# Mutating a minibinder against a Bacillota carboxymuconolactone decarboxylase-like protein

Target, a carboxymuconolactone decarboxylase-like domain-containing protein: MSYIDERKENGEMNKELVKSAPEIMKAFGDLHAEYTKESATTLVEKEMVALGISITIKCIPCMLAHITSFKKAGGTREQLVDVIKTCILMNGGPGTAYGAKALKMYDELD

Starting binder, 79 residues: RSLEEMNAEELLEAVYRKHPIFRNMLIPDGDIAEYVEVFAAMGFAKLGGTPREFEELKRRLSPEEFFEENLRFVRALLA

The two are predicted to dock like this:
């Protein structure tokens, strides 16, 4: 199963989550909208931080979502490699394992 | 344009513009009515409705009536 397919499956599961818990999911959307406002960091830089965190906590759905928004914001493969270097420095083996997955996601997702 | 003048596609785009995270979590791939319903659940909750009441409304109304109510709930979400 490709990462494109996995991202689609996550979306289907999220529909049921929103219908089951609409208030908290609205609040989560509001939190995210506030976070993405123009600030001291660009959107690409914000997504690089989010990817570093997502890789570190080993959250595949988070990685899929943030690779998608990172690319949409204009994030480059070379910038992603630099995020992964930080994850390897800080996490060791898991940084390599999930870093490799993040690169594959970048190459597959558009 | 006013919310009342927007069609379903325009309303969905307005939701995604206001809440970009949902572009990644609820990627549109299918019937527009399914995504209108999802965001309508959020709008219905903003109006004080519960998930159970939302599902009861879905069972009671025809598909066409439910879709029109869902557009109203999405407008409430955006207001």
């Amino acid at each position: 199963m490709s990462y494109i397919d996995e991202r689609k499956e996550n979306g289907e599961m999220n529909k049921e989550l929103v219908k089951s818990a609409p208030e908290i999911m609205k609040a989560f959307g509001d939190l995210h909208a506030e976070y993405t406002k123009e600030s001291a960091t660009t959107l690409v830089e914000k997504e690089m931080v989010a990817l570093g965190i997502s890789i570190t906590i080993k959250c595949i759905p988070c990685m899929l979502a943030h690779i998608t928004s990172f690319k949409k914001a204009g994030g480059t493969r070379e910038q992603l490699v630099d995020v992964i270097k930080t994850c390897i420095l800080m996490n060791g083996g898991p940084g390599t394992a999930y870093g490799a997955k993040a690169l594959k996601m970048y190459d597959e997702l558009d | 344009r006013s919310l009342e003048e927007m069609n379903a596609e325009e309303l969905l785009e307005a939701v995604y513009r206001k809440h970009p995270i949902f572009r990644n979590m609820l990627i549109p791939d299918g019937d527009i009515a399914e995504y209108v319903e999802v965001f309508a659940a959020m709008g219905f909750a903003k109006l004080g409705g519960t998930p159970r009441e939302f599902e009861e409304l879905k069972r009671r109304l025809s598909p066409e009536e439910f879709f029109e109510e869902n557009l109203r709930f999405v407008r409430a979400l955006l207001a």

The site is helical. Binder helix 2 lies against target N14, M25, F28, G29, H32 and A65, while helix 3 runs along target K15, V18, K19 and P22. All structures and binding effects here are computed predictions, not measurements. Each candidate is compared with its parent, the best design so far.

## D29->Y/E34->D

Binder D29, in a loop, forms a salt bridge with target K8, and E34 in helix 3 forms one with target K15. The predicted effect of the pair on binding is neutral, so the parent stays. Y29 still rests against K8, while the shorter D34 hardly reaches K15. Neither bridge appears essential.

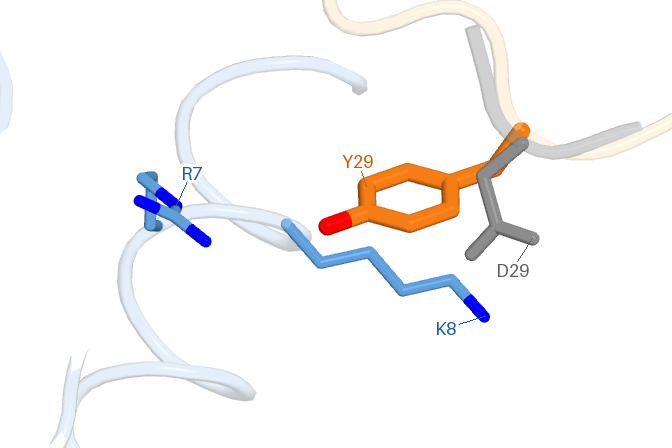
D29->Y beside target R7 and K8, with the old side chain gray, the new one orange and target residues blue. Throughout, dashed lines are the polar contacts of just the one model drawn; some don't hold up in repeat predictions, and the text doesn't count them.

## M42->I

Binder M42, in helix 3, packs against target V18, P22 and K26. Introducing isoleucine raises the predicted affinity, and this candidate becomes the parent. I42 has the same partners, so the contacts do not explain the gain, though a less flexible side chain may help.

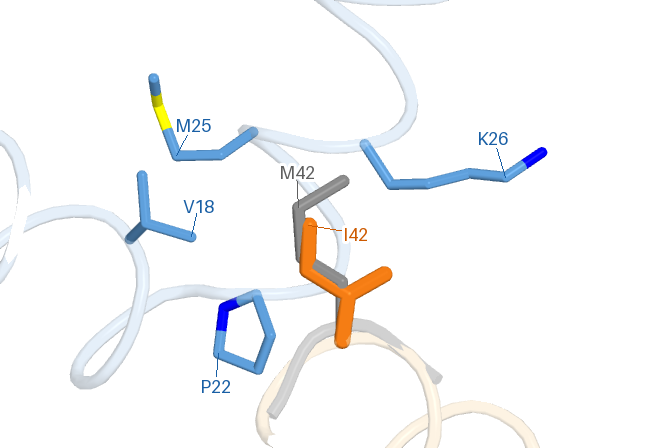
M42->I with target V18, P22, M25 and K26.

## F22->N

Binder F22, in helix 2, lies over target G29. When asparagine is introduced, the modelled complex is far weaker, and the mutation is dropped. No reliable binding arrangement emerges. Glycine leaves room on a helix surface, which a flat ring probably covers much better than a small polar amide.

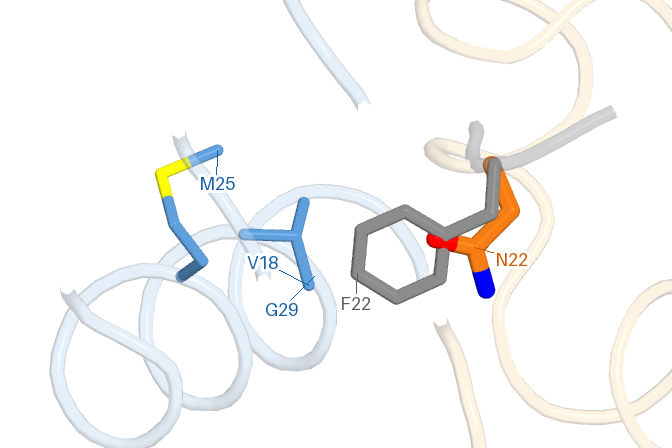
F22->N with target V18, M25 and G29.

## V38->W/P51->I

Binder V38, in helix 3, touches target K15 and V18, and P51 in helix 4 touches target P22. This sequence is predicted to bind much more loosely and is set aside. Its placement on the target is uncertain. Tryptophan may be too bulky, or losing the proline may disturb helix 4.

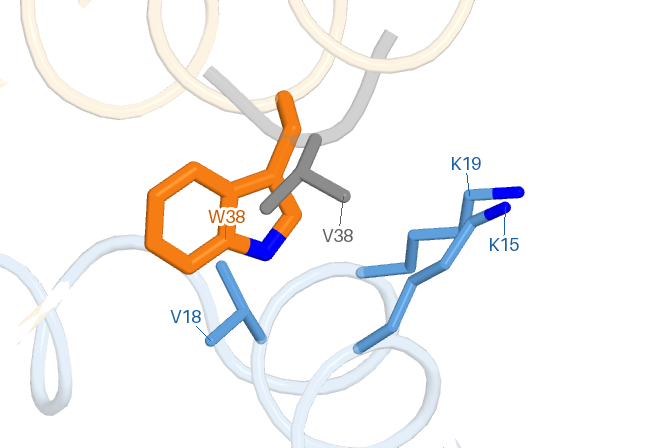
V38->W with target K15, V18 and K19.

## R23->N

Binder R23, in helix 2, sits near the like charge of target K72. In the asparagine variant, predicted recognition of the target is poorer, so the parent stays. N23 only grazes K72, and binder I21 gains a backbone hydrogen bond to target H32. These contacts do not explain the loss; asparagine's low helix propensity might.

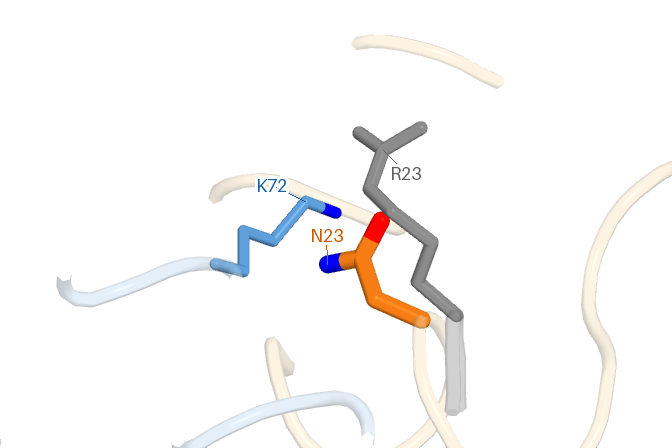
R23->N beside target K72.

## I21->T

Binder I21, in helix 2, packs against target F28 and H32. When threonine is introduced, modelled binding is weakened, and isoleucine is retained. T21 keeps H32 but loses F28, suggesting that this aromatic patch needs a larger, nonpolar partner.

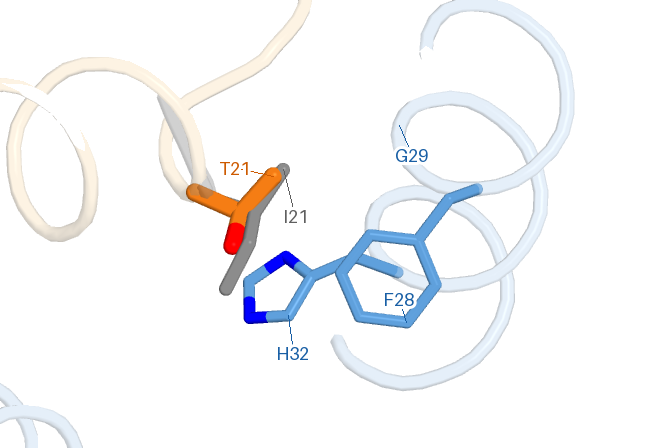
I21->T with target F28, G29 and H32.

## F22->K/E34->Y/I42->F/P51->K

Binder F22 covers target G29, E34 pairs with target K15 near E12, I42 meets target V18, P22 and K26, and P51 touches target P22. The predicted effect is strongly negative, and none of these mutations is kept. The complex cannot be modelled with confidence. Losing F22 could be enough, given the asparagine result, but the other mutations may contribute.

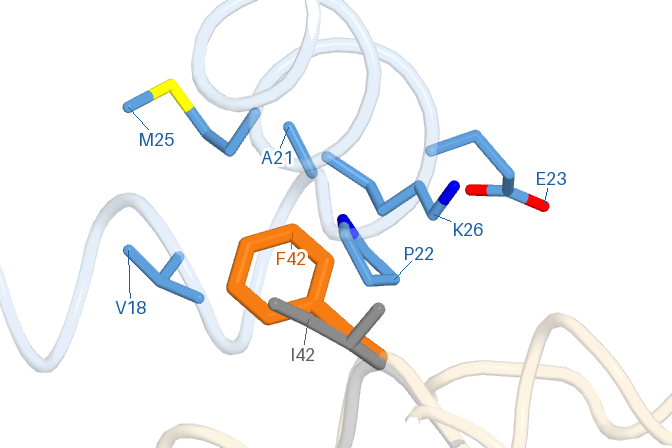
I42->F, laid onto the parent's pose, with target V18, A21, P22, E23, M25 and K26.

## I27->L

Binder I27, in the loop after helix 2, rests against target R7. Introducing leucine raises the computed affinity, making this the new parent. L27 also rests against R7, so the contacts offer no explanation. Moving the branch point away from the backbone may suit the loop better.

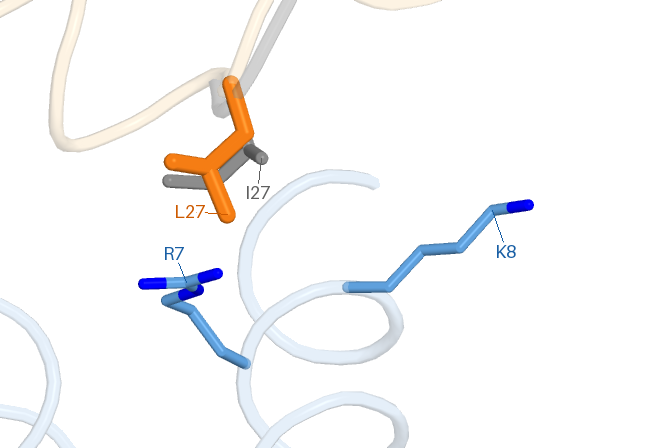
I27->L beside target R7 and K8.

## H19->W/M25->I

Binder H19, in a loop, touches target K26, G29 and D30 and hydrogen-bonds to D30. Binder M25, in helix 2, contacts target N14, M25 and F28, with a backbone hydrogen bond to N14. With both mutations, the predicted complex is tighter, and both are carried forward.

W19 keeps G29 and the D30 bond, while I25 retains only N14. The indole may cover the surface near the glycine better while still donating a hydrogen bond, but neither mutation is tested alone.

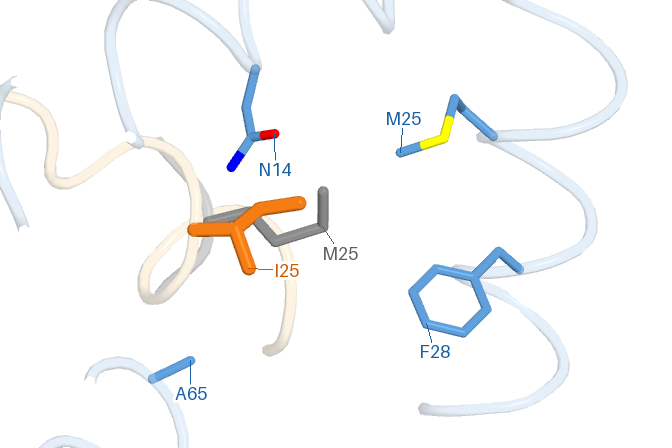
Binder M25->I with target N14, M25, F28 and A65.

## I32->L/Y35->D/F39->I/I42->M

In binder helix 3, I32 and F39 make no lasting target contact, Y35 leans on target K15, and I42 meets target V18, P22 and K26. This sequence is predicted to bind more tightly and becomes the parent, restoring methionine at 42.

M42 keeps the same partners, and the other new residues make no consistent contact. Binder N24 trades a hydrogen bond with target S69 for bonds to R7 and the A65 backbone. Binder I25 loses its packing on target N14, and D29 its bridge to target K8. Repacking within the binder may shift how it sits, though no single mutation can be credited.

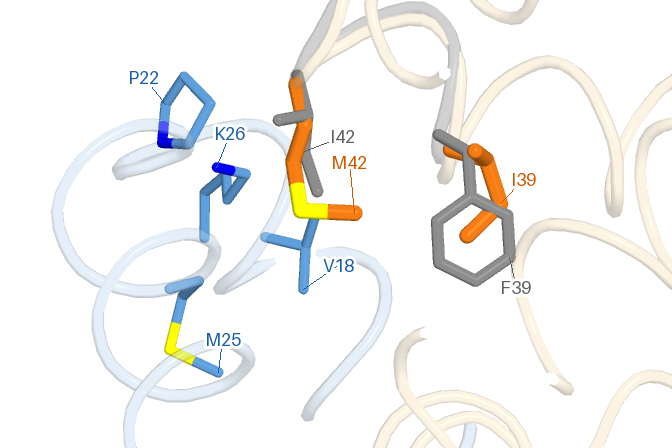
I42->M and F39->I with target V18, P22, M25 and K26.

## K18->R/N24->V

Binder K18, in helix 1, only brushes target A33, while N24 in helix 2 hydrogen-bonds to target R7 and the A65 backbone. Predicted recognition is about equal to that of the parent, which stays. R18 remains peripheral, V24 packs against target A65 and T68, and binder I21 loses target F28. Nonpolar contact may offset the missing hydrogen bonds.

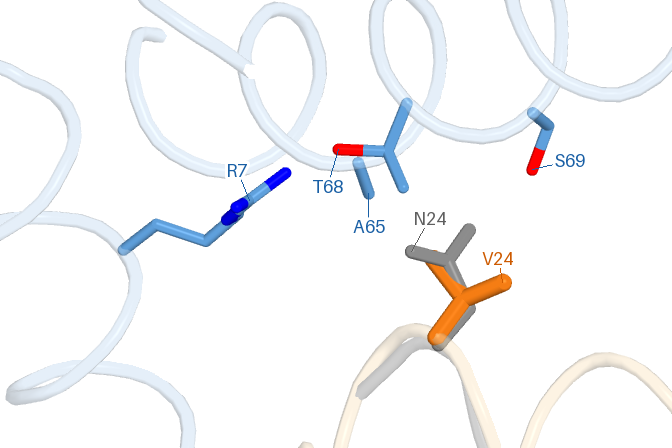
N24->V with target R7, A65, T68 and S69.

## K18->R/L27->P

Binder K18 lies at the margin by target A33, and L27 rests on target R7. When the pair is introduced, predicted binding is weakened, and it is discarded. R18 changes little, while P27 moves to target G11, E12 and K15. Binder F22 loses target M25, and N24 loses hydrogen bonds to target R7 and A65. Since R18 also appears in the preceding neutral candidate, proline's constraint on the loop is the likelier cause.

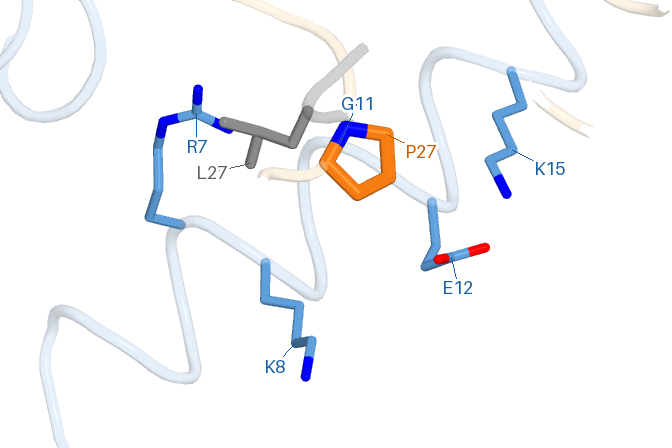
L27->P with target R7, K8, G11, E12 and K15.

## F22->R/F54->L

Binder F22 packs against target M25 and G29, and F54 in helix 4 grazes target K19. The computed effect on binding is strongly negative, so the parent stays. R22 scarcely touches target M25, K26 and G29, and L54 has no stable contact. Binder K46 replaces W19 against target K26, and binder E37 loses its bridge to target K19. A charged chain probably cannot substitute for the ring at 22, although L54 may share the blame.

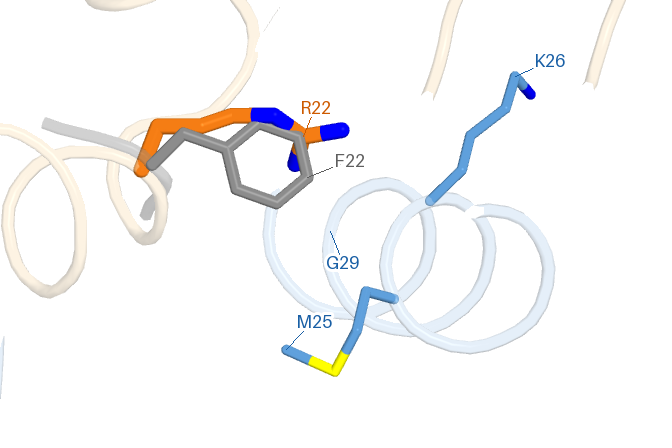
F22->R with target M25, K26 and G29.

## W19->Y

In the current parent, binder W19 lies against target K26 and G29 and hydrogen-bonds to D30. Introducing tyrosine lowers the predicted affinity, so tryptophan stays. Y19 keeps G29 and both touches and bonds to D30, but misses K26. Contact with target M25 passes from binder F22 to M42. The hydrogen bond alone seems insufficient, and the broader ring probably matters.

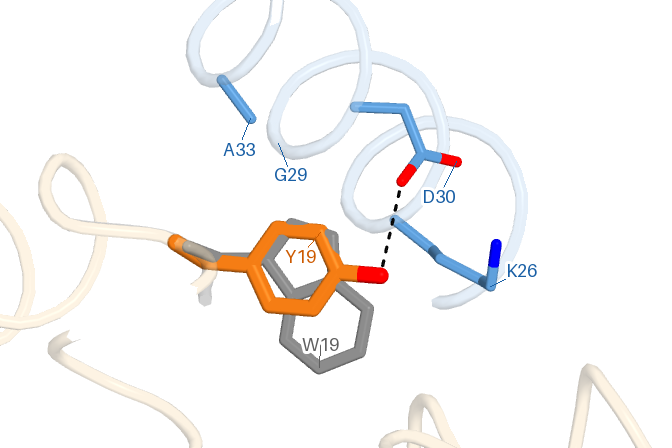
W19->Y with target K26, G29, D30 and A33.

## V38->A

Binder V38 packs against target K15 and V18. With alanine, the modelled complex is weaker, and valine is retained. A38 reaches only K15, probably leaving a gap by V18. Binder D35 gains a bridge to target K15 and F54 settles against target K19, while N24 loses its bonds to target R7 and A65.

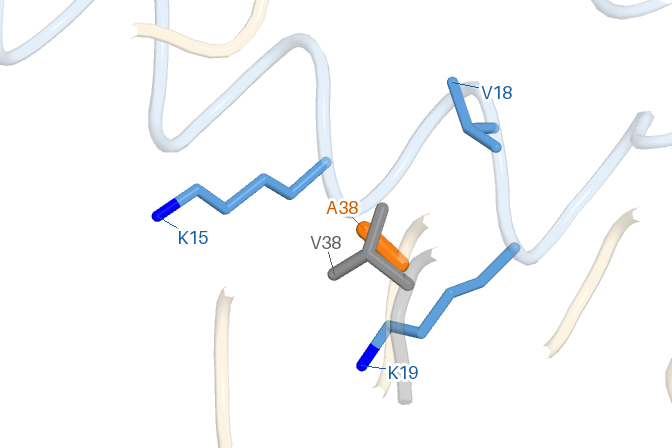
V38->A with target K15, V18 and K19.

## F22->V/R23->A

Binder F22 covers target M25 and G29, and R23 sits near target K72. This sequence is predicted to bind far more loosely and is dropped. Neither new residue holds a target contact, and binder W19 loses target K26. Valine is nonpolar but probably too short to replace the ring, though losing R23 may add to the cost.

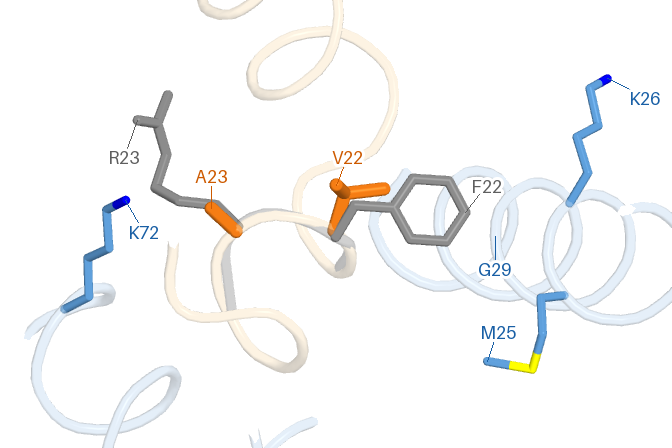
F22->V and R23->A with target M25, K26, G29 and K72.

## I25->V/V38->M

Binder I25 makes a backbone hydrogen bond to target N14, and V38 touches target K15 and V18. Predicted recognition is much poorer than in the parent, which stays. V25 loses the bond and meets target A65, while M38 exchanges V18 for target K19. Binder L27 and P28 gain contacts around target G11, E12 and K15, F22 loses target M25, and N24 loses its bonds to target R7. The binder appears to shift, and either mutation could be responsible.

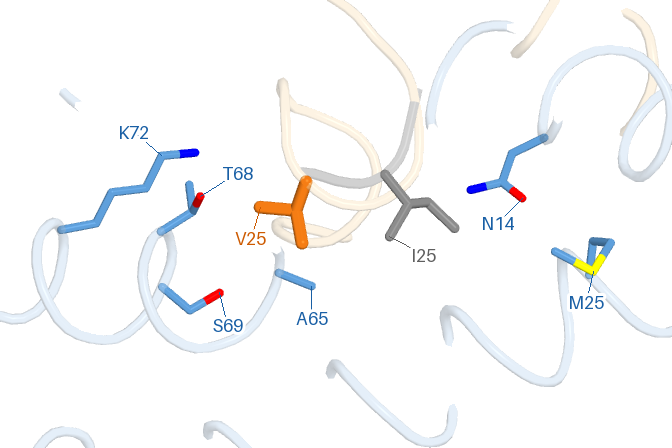
I25->V with target N14, M25, A65, T68, S69 and K72.

## L27->F

Binder L27 rests on target R7. When phenylalanine is introduced, predicted binding is essentially unchanged, and leucine stays. F27 lies against target G11 and K15 instead. Proline also reaches these residues, so its candidate's poorer result may reflect backbone constraint more than the departure from R7.

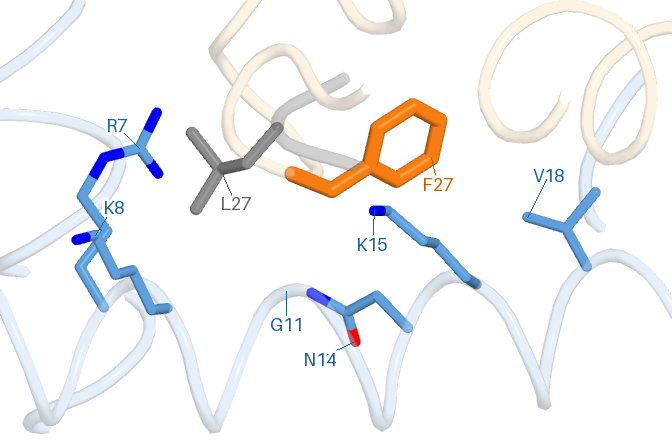
L27->F with target R7, K8, G11, N14, K15 and V18.

## Final design

The best design carries H19->W/M25->I/I27->L/I32->L/Y35->D/F39->I, with position 42 back at methionine. It is predicted to bind far better than the start, with a confidently modelled interface.

Final binder: RSLEEMNAEELLEAVYRKWPIFRNILLPDGDLAEDVEVIAAMGFAKLGGTPREFEELKRRLSPEEFFEENLRFVRALLA

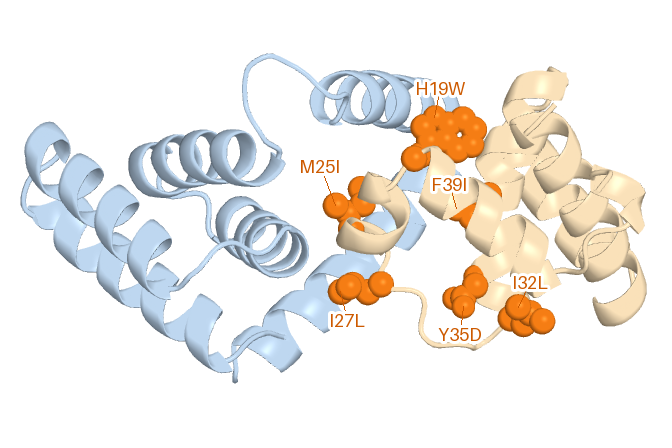
The final complex, with the target pale blue, the binder pale orange and side chains that differ from the start as orange spheres.

## What the target wants

The predictions favor large rings around target G29: phenylalanine at binder 22, also reaching target M25, and tryptophan at 19, bonding to target D30. Every candidate lacking F22 fares far worse. They also favor nonpolar I21 against target F28 and H32, compact V38 against target V18, and methionine or isoleucine at 42 by target P22. Leucine or phenylalanine suits binder 27, and the best design keeps the backbone bond from I25 to target N14.

Binder E34 and E37 pair with target K15 and K19, but polar contacts at 24, 29 and 34 appear replaceable. The predictions argue against shrinking 21 or 38 and against asparagine at 23, despite arginine's nearness to target K72. Proline at 27 and larger residues at 38 also look unfavorable, though they are seen only alongside other mutations.